The binder in this run covered a mostly helical patch on a Knr4/Smi1-like domain-containing protein from Microlunatus parietis. Nonpolar side chains filled the middle of that surface, with glutamates and arginines around the rim. Structures and outcomes alike were computed, and nothing was measured in a lab.

Target sequence: MLEVDAREPASELQIAEVESALGFQLPEAYRSWLKATNGAEVPQDTPVPGTEGNGLFSEFEPVERLPMVRAYEGSDVIPRDYVAVNIGDGGAVAIKVRGDDIGSVWWADFDQAELLGIADGSSQEIMRRLADNWDEFLALDFED

Starting binder: SLTEAEQETNQDIATAFEWFLKLAAEKGITLDQVSDFLISQFRALGKTEEELDEALEGAEDEEDSLHKIFAYLMKKHPRETLKAAKEFLRNN

Computed backbone of the complex, before any changes:
């Protein structure tokens, strides 16, 4: 179970405004979490499960920052069927928002993208599935 | 002409700038403070006055000028620009 320091909850209006800006709806489990937590700080360099210590993160962005995060590497590296919800060390946690398995949670491996020379958001190869939905993701074991 | 991916990147950057200004305004940050930040960041990243003039070409008003500077920085130095913008919002 991931332990977090919650931020002020997001309102329905804040989420809807961001969804309008992004051009898609956020999956329900994540959306509900934003209304309770709206991003979070976590212990510095929390390991992403299943990345063998190569993926680390220290926060989840509040919903109002997602448009800025998406401009960072979402359009250049992460396939556009995903939305990044943080920028970690070596990658990002992202949620599938289009296509199959909407709501599934993934790690986008930026180190792998660099090794493969991928810079245009074209490869599913860098995406590693972490969980089937946000609630399952939060229930993973994040201990070293 | 721009590819579909390039058009999507430009739109993402435009949306990011709109949200950056929205977040700044919510904290009481003025456009003058945003201008000082963006110009300072432009220079800190080693960009020249000629590059600034190129980025500002065709700007219609102050906000459009700031958008063009932000977009230029996001295209050339996306990681540094996002980090600096987040720190700017946090520190003010």
């Amino acid at each position: 179970m991931l332990e977090v320091d919650a931020r002020e909850p997001a309102s329905e209006l804040q989420i809807a405004e961001v969804e309008s800006a992004l051009g898609f709806q956020l999956p329900e489990a994540y959306r509900s979490w934003l209304k309770a937590t709206n991003g979070a700080e976590v212990p510095q360099d929390t390991p992403v499960p299943g990345t063998e210590g190569n993926g680390l993160f220290s926060e989840f962005e509040p919903v109002e920052r997602l448009p800025m995060v998406r401009a960072y590497e979402g359009s250049d590296v992460i396939p556009r069927d995903y939305v990044a919800v943080n920028i970690g060390d070596g990658g990002a946690v992202a949620i599938k928002v289009r296509g199959d398995d909407i709501g599934s949670v993934w790690w986008a491996d930026f180190d792998q993208a660099e090794l493969l020379g991928i810079a245009d958001g074209s490869s599913q190869e860098i995406m590693r599935r972490l969980a089937d939905n946000w609630d399952e993701f939060l229930a993973l074991d994040f201990e070293d | 002409s721009l590819t579909e991916a390039e058009q999507e990147t430009n739109q993402d950057i435009a949306t990011a700038f709109e949200w950056f200004l929205k977040l700044a305004a919510e904290k009481g940050i003025t456009l003058d403070q945003v201008s000082d930040f963006l110009i300072s960041q432009f220079r800190a990243l080693g960009k020249t006055e000629e590059e600034l003039d190129e980025a500002l070409e065709g700007a219609e008003d102050e906000e459009d000028s700031l958008h063009k500077i932000f977009a230029y920085l996001m295209k050339k130095h996306p990681r540094e620009t996002l980090k600096a913008a987040k720190e700017f919002l946090r520190n003010n």

The binder's first helix ran across target Glu17, Val18 and Ala21 and the helical stretch from Glu64 to Ala71, reaching Arg80 in a loop. Its fourth helix touched target Ala71, and its fifth lay against Met68 and Tyr72 and the loop residues Glu59 and Glu61. Every swap below was made in the binder and judged against the running best, initially this starting design.

## Round 1: A16V/M74Q/L82F

A16V/M74Q/L82F brought a large predicted loss. Binder Ala16 and Leu82 had both packed against target Met68, with Leu82 also meeting Tyr72, while binder Met74 rested on target Ala71. The variant had no reliable placement on the target, so its contacts could not be read, nor any one swap blamed.

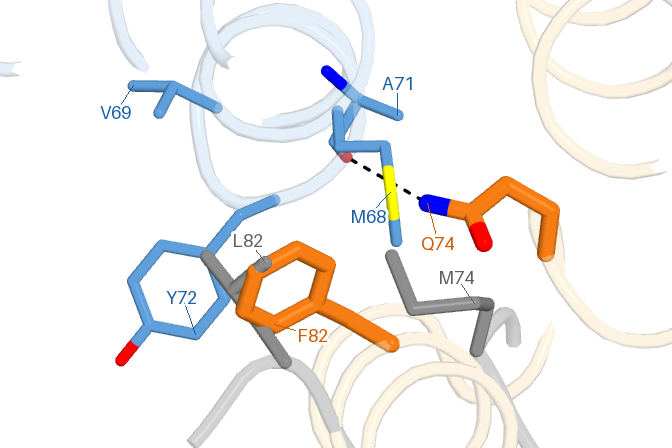
L82F and M74Q near target Met68, Val69, Ala71 and Tyr72, with old side chains gray, new ones orange and target residues blue. The close-ups each come from a single predicted structure, whose polar contacts are dashed; a bond that most other predictions lack is treated as absent in the text.

## Round 2: L82S

L82S alone produced a large predicted loss. The leucine had covered target Met68 and Tyr72 from the fifth helix, and with serine there was no convincing complex. A short, polar side chain probably left too much of that nonpolar surface uncovered.

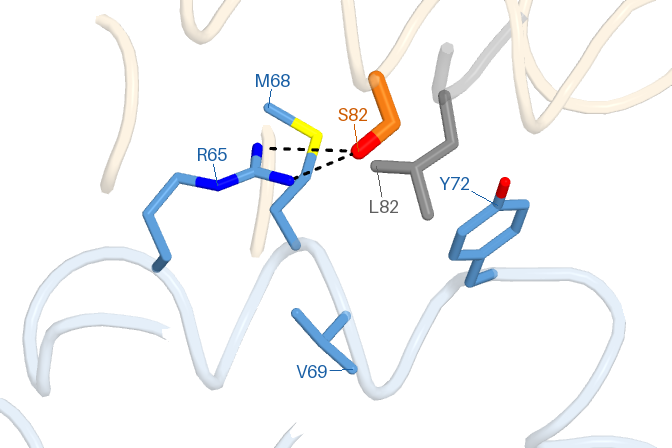
L82S beside target Arg65, Met68, Val69 and Tyr72.

## Round 3: D12E/W19L/A85S

With D12E/W19L/A85S, the predicted loss was large. Binder Trp19 had spanned two target helices, touching Glu17, Val18, Ala21, Glu64 and Pro67. Binder Asp12 had packed on target Ala71 and formed a salt bridge with Arg80, while binder Ala85 only grazed target Met68. No dependable binding mode remained. Losing the broad aromatic ring was a plausible cause, though the other swaps may have contributed.

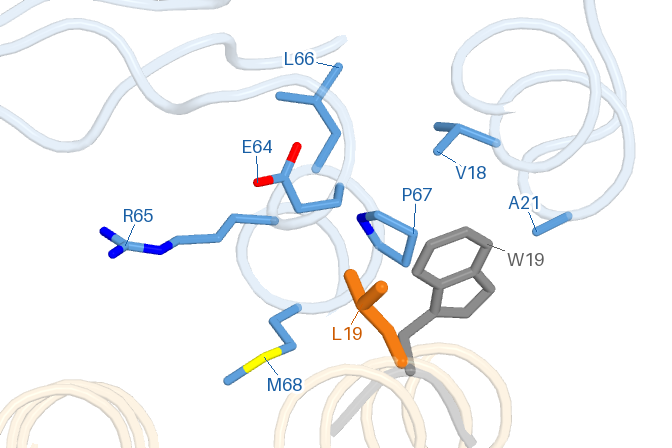
W19L, laid onto the earlier design's pose, near target Val18, Ala21, Glu64, Pro67 and Met68.

## Round 4: F20R/K86T

F20R/K86T led to a large predicted loss. The first swap put a charge where binder Phe20 had packed on target Met68, and the second removed the lysine that paired with target Glu59 and Glu61. Either could explain why the variant could not be placed with confidence.

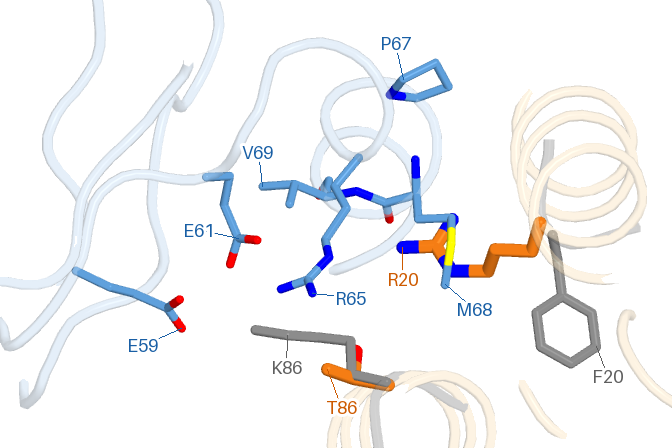
K86T and F20R, laid onto the earlier design's pose, near target Glu59, Glu61, Arg65 and Met68.

## Round 5: L23F/R79Y/L82Y

The combination L23F/R79Y/L82Y gave a predicted loss. Binder Phe23 met target Glu64 as the leucine had. Binder Tyr79 packed on target Tyr72 and Ile87, but lacked the arginine's hydrogen bond to Tyr72 and salt bridge with Glu73. Binder Tyr82 kept target Met68 and Tyr72, added Val69 and Ile87, and hydrogen-bonded to Glu61. The lost polar links may have outweighed the wider packing, but the swaps were not separated.

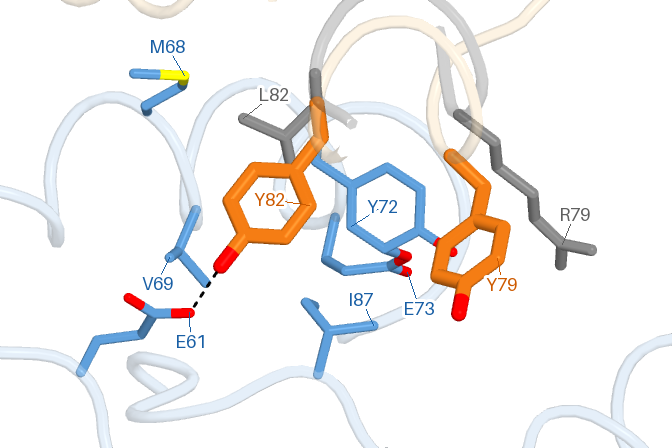
L82Y and R79Y with target Glu61, Met68, Val69, Tyr72, Glu73 and Ile87.

## Round 6: K86E/L89E

A predicted loss followed K86E/L89E. Binder Lys86 had bridged target Glu59 and Glu61 while sitting close to the like-charged Arg65. Glutamate packed and paired with that arginine but gave up both original partners, which looked a poor trade beside an acidic loop. Binder position 89 made no consistent target contact before or after.

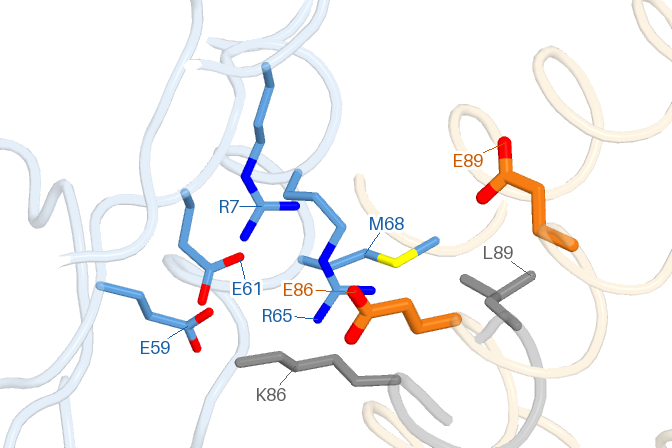
K86E and L89E near target Glu59, Glu61, Arg65 and Met68.

## Round 7: F20A

On its own, F20A caused a large predicted loss. Binder Phe20 had just one target partner, Met68, yet trimming it to a methyl group left no credible complex. Aromatic rings pack well against methionine, and this one may also have supported the binder's own fold.

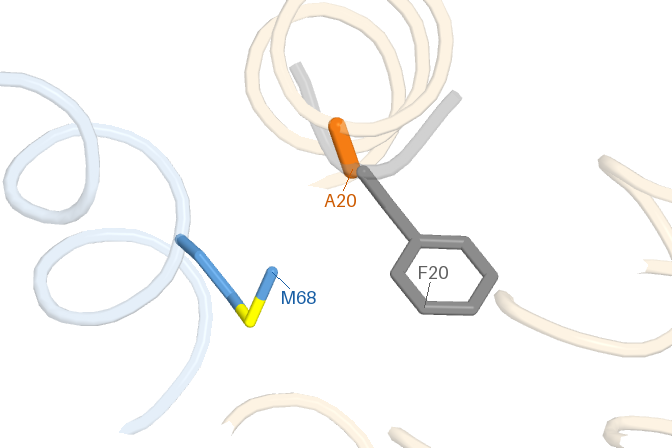
F20A next to target Met68.

## Round 8: A16I

The single swap A16I came out as a large predicted loss. Binder Ala16 had sat against target Met68, and the isoleucine variant found no reliable seat. The likely reading was that a branched side chain did not fit where the helices approached closely, which would also suit the valine in round 1.

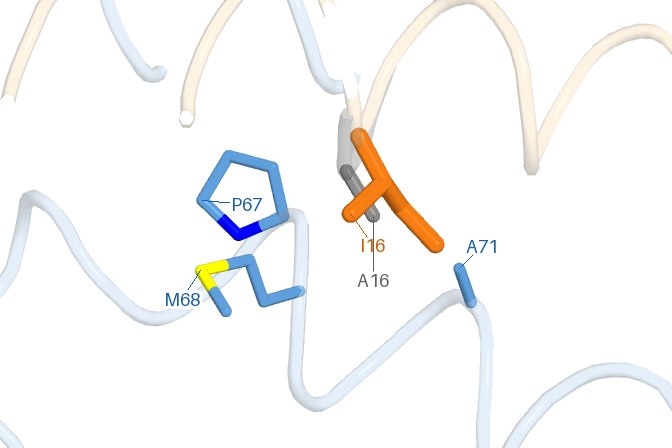
A16I near target Pro67, Met68 and Ala71.

## Round 9: L82F

L82F by itself delivered a predicted gain and became the running best. Binder Leu82 had packed on target Met68 and Tyr72, whereas phenylalanine packed on Met68 and Val69. The flat ring probably filled this nonpolar spot better. The same swap had been part of round 1, so that loss now pointed toward A16V, M74Q or the combination.

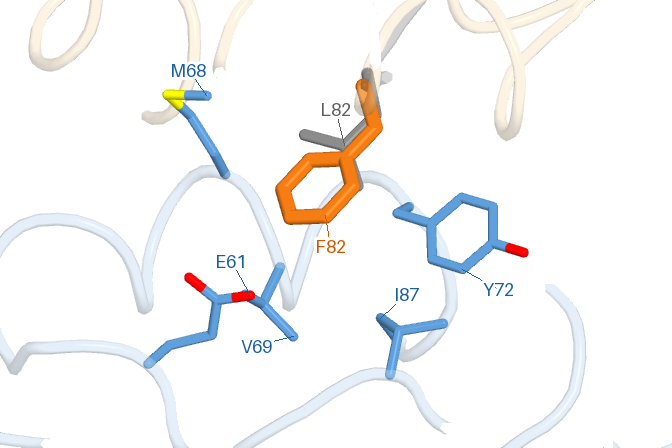
L82F among target Met68, Val69, Tyr72 and Ile87.

## Round 10: E8R/L23I/M74W

E8R/L23I/M74W left the prediction about level, and the L82F design stayed the running best. Binder Arg8 replaced a salt bridge to target Arg80 with a like-charge approach, and binder Ile23 still met target Glu64. Binder Trp74 kept target Ala71 and Tyr72, reached Met68 and hydrogen-bonded to the Ala71 backbone. Binder Thr15 also shifted from target Ala21 to Pro67. Opposing effects may have cancelled, or each may have been small.

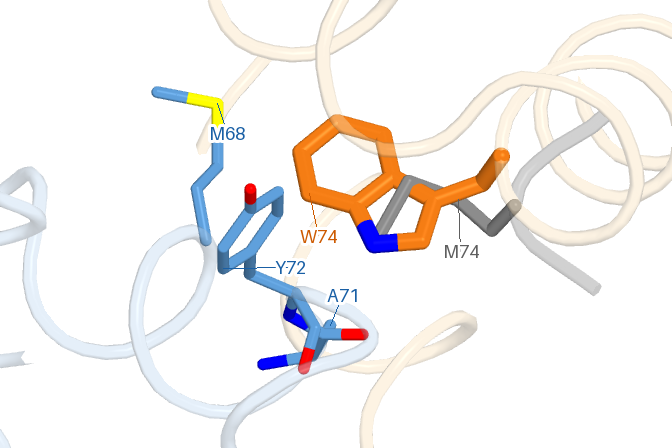
M74W against target Met68, Ala71 and Tyr72.

## Round 11: E8N/K22D/R79Y

For E8N/K22D/R79Y, the result was a predicted loss. Binder Asn8 touched target Arg80 without the salt bridge, Asp22 lost the lysine's pairing with target Glu17, and Tyr79 packed on target Tyr72 without the hydrogen bond. R79Y had now appeared in two losses, though never alone, and an aspartate facing a glutamate was equally suspect.

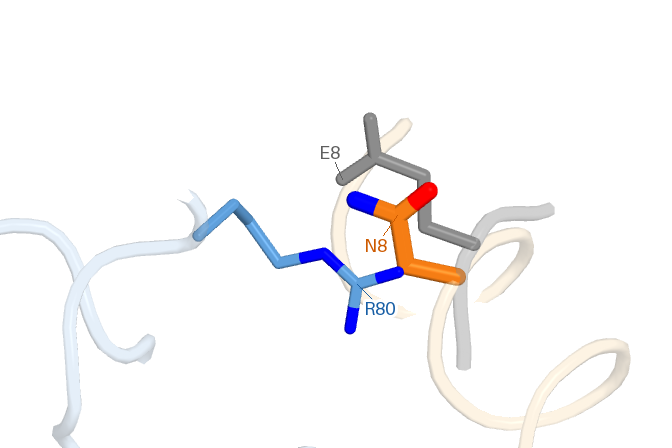
E8N beside target Arg80.

## Round 12: E8Q/W19F/P78L

E8Q/W19F/P78L registered a large predicted loss. Binder Gln8 stayed against target Arg80 without a charge pair, and Phe19 kept all the tryptophan's target partners except Glu64. Binder Leu78 met target Tyr72 as the proline had. These modest contact changes did not explain so large a drop.

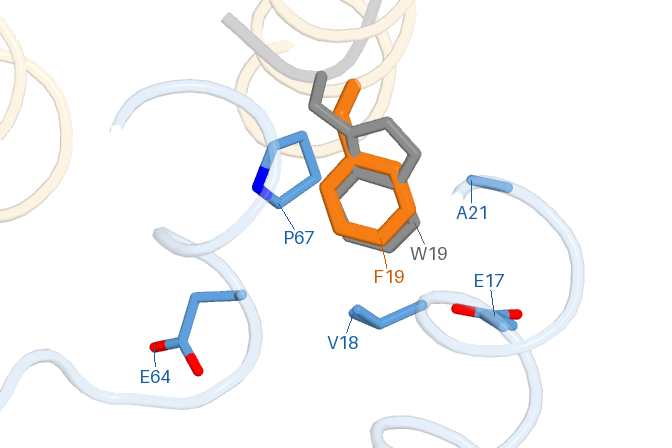
W19F with target Glu17, Val18, Ala21, Glu64 and Pro67.

## Round 13: L23E/R90K

L23E/R90K yielded a predicted gain, and both swaps joined L82F in the running best. Binder Glu23 still packed on target Glu64, despite their like charges, and added a salt bridge with Arg65. Binder Lys90 merely brushed target Glu41, where the arginine had made no lasting contact. Elsewhere, binder Thr15 picked up target Pro67, and binder Ala85 settled on target Met68. The new salt bridge was the likelier contributor, but neither swap was tested alone.

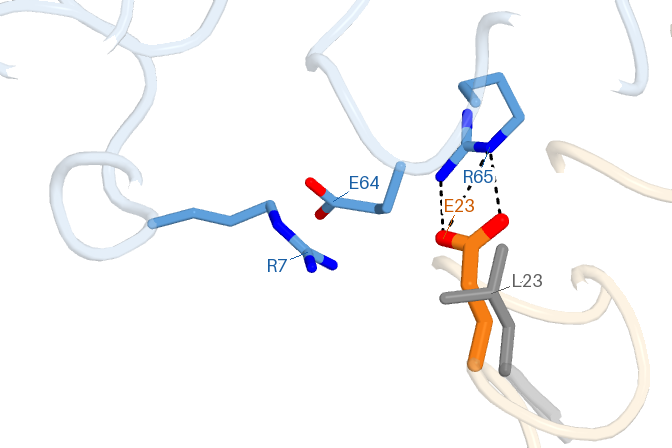
L23E near target Arg7, Glu64 and Arg65.

## Round 14: E8D/D12N/F82L

E8D/D12N/F82L resulted in a large predicted loss. Binder Glu8 and Asp12 had both paired with target Arg80; one was now shortened and the other neutralized. Binder Phe82, which by then covered target Met68, Val69 and Ile87, went back to leucine. With two regions altered and no trustworthy complex to inspect, the cause stayed open.

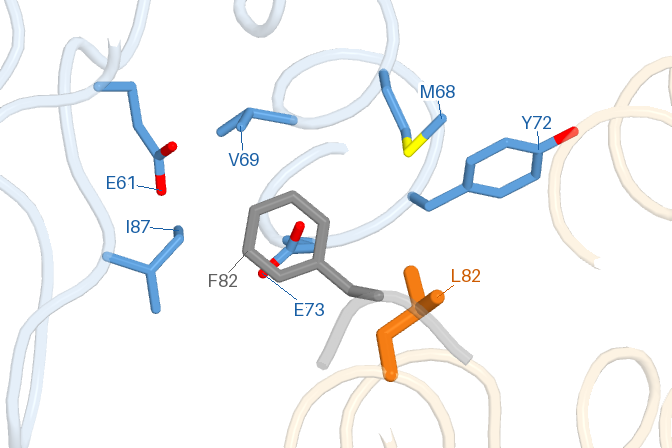
F82L near target Met68, Val69, Tyr72 and Ile87.

## Round 15: F82L/L89V/K90H

The swaps F82L/L89V/K90H made for a large predicted loss, with no well-defined placement. Binder Leu89 and Lys90 had only skimmed target Arg65 and Glu41, respectively, so suspicion fell on removing the ring from target Met68, Val69 and Ile87, as in round 14. Still, the starting design had formed a modelled complex with leucine here, so the other swaps or the changed background probably mattered too.

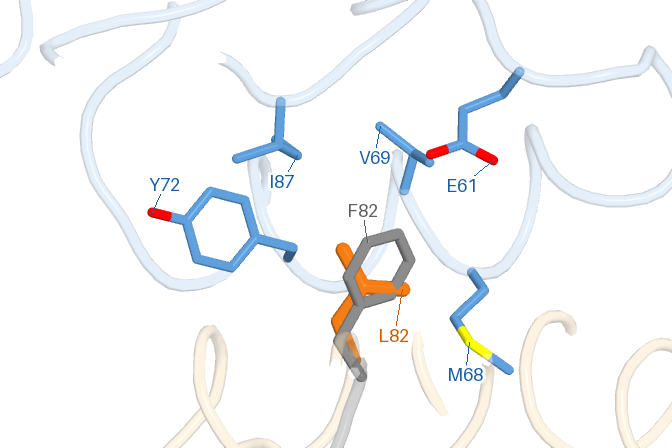
F82L with target Glu61, Met68, Val69, Tyr72 and Ile87.

## Round 16: T15V

T15V made no appreciable difference to the prediction and was not kept. Valine is nearly the same shape as threonine, and both packed on target Ala21 and Pro67. The binder's hydroxyl group apparently contributed little there.

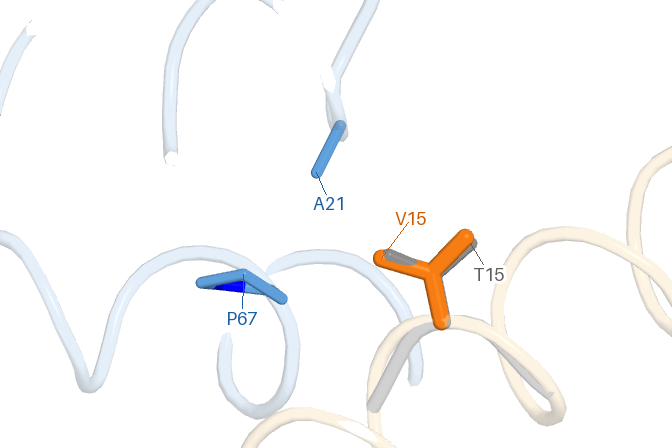
T15V beside target Ala21 and Pro67.

## Round 17: E8Q

With E8Q, the prediction held steady, and the running best was unchanged. Binder Gln8 lost the salt bridge to target Arg80 but still packed against it. That charge pair seemed dispensable, perhaps because binder Asp12 also paired with the same arginine.

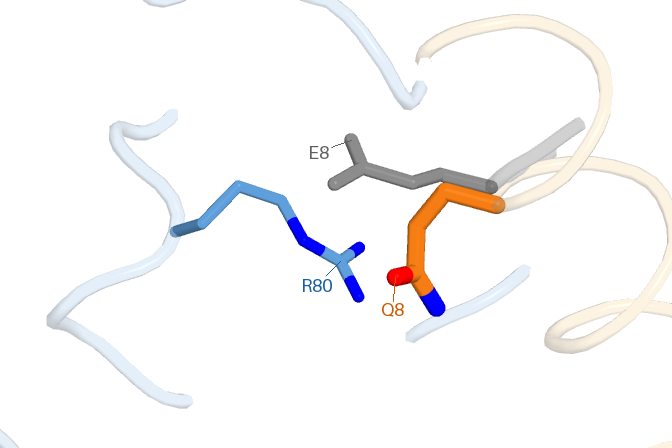
E8Q next to target Arg80.

## Round 18: T9I/E23K/R79I

T9I/E23K/R79I incurred a large predicted loss. Binder Thr9 had scarcely reached target Asp76, Glu23 had paired with target Arg65, and Arg79 had packed on target Tyr72. The variant could not be positioned reliably. Reversing the charge beside target Arg65 may have hurt, although Glu64 offered lysine a possible partner, and either isoleucine could have been responsible.

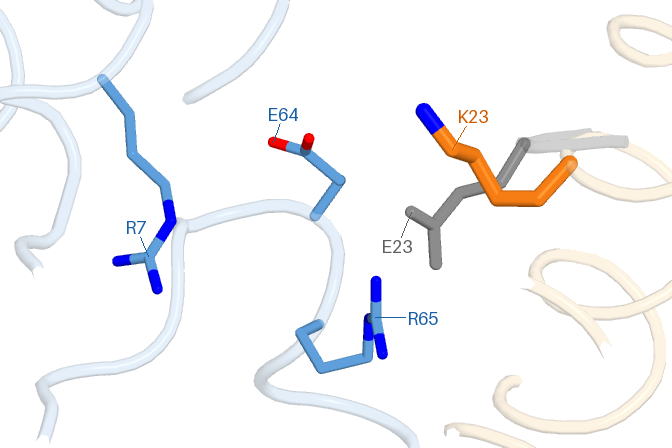
E23K near target Arg7, Glu64 and Arg65.

## Round 19: E8Q/T15V/W19F

Together, E8Q/T15V/W19F gave a predicted gain and were carried forward. Binder Gln8 packed on target Arg80 without a salt bridge, and Val15 kept target Pro67 but left Ala21. Binder Phe19 held target Glu17, Val18, Ala21 and Pro67 while releasing Glu64. Binder Glu23 also stopped packing on target Glu64, and binder Lys86 on target Arg65, which may have eased like-charge crowding.

E8Q and T15V had each been neutral alone, suggesting that W19F or the combination was responsible. Since E8Q/W19F had also been in round 12, that loss may have come from P78L, perhaps by disturbing the start of the fifth helix, although the backgrounds differed.

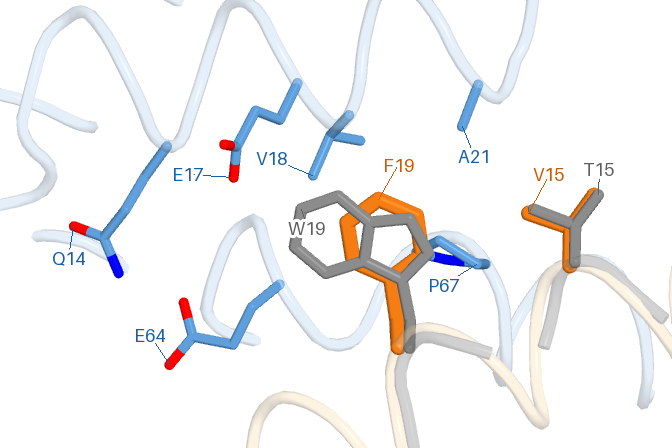
W19F and T15V with target Glu17, Val18, Ala21, Glu64 and Pro67.

## The final design

The round 19 design was the best overall. It carried E8Q/T15V/W19F/L23E/L82F/R90K, a large predicted gain over the start, and its interface was modelled with confidence.

Final binder: SLTEAEQQTNQDIAVAFEFFLKEAAEKGITLDQVSDFLISQFRALGKTEEELDEALEGAEDEEDSLHKIFAYLMKKHPRETFKAAKEFLKNN

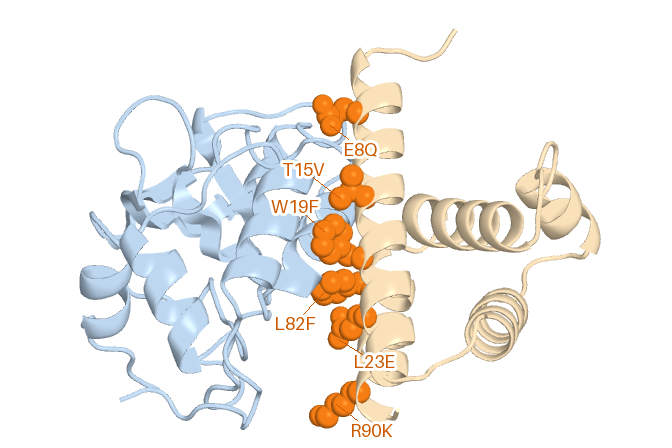
The whole final complex, with the target pale blue, the binder pale orange and the side chains that differ from the start as orange spheres.

## What this target wants from a binder

The predictions favored a close nonpolar fit around target Met68, supplied by binder Ala16, Phe20, Phe82 and Ala85. Single swaps gave the firmest evidence: position 16 did better small, position 20 with its ring, and position 82 with phenylalanine, which also reached target Val69 and Ile87. Beside this core, they favored an aromatic at binder position 19 over target Glu17, Val18, Ala21 and Pro67, with phenylalanine in the best combination. Binder Met74 and Arg79 covered the edge formed by target Ala71 and Tyr72.

Around the rim, the favored designs matched charges: binder Asp12 with target Arg80, Lys22 with target Glu17, Glu23 with target Arg65, and Lys86 with target Glu59 and Glu61. That support came only from grouped swaps. Binder position 8 accepted glutamate or glutamine, and position 15 threonine or valine.

The predictions argued most clearly against branched bulk at binder position 16, alanine at 20 and serine at 82. More tentatively, they disfavored leucine at 19, an acid at 22 or 86, lysine at 23, and replacing binder Pro78 or Arg79.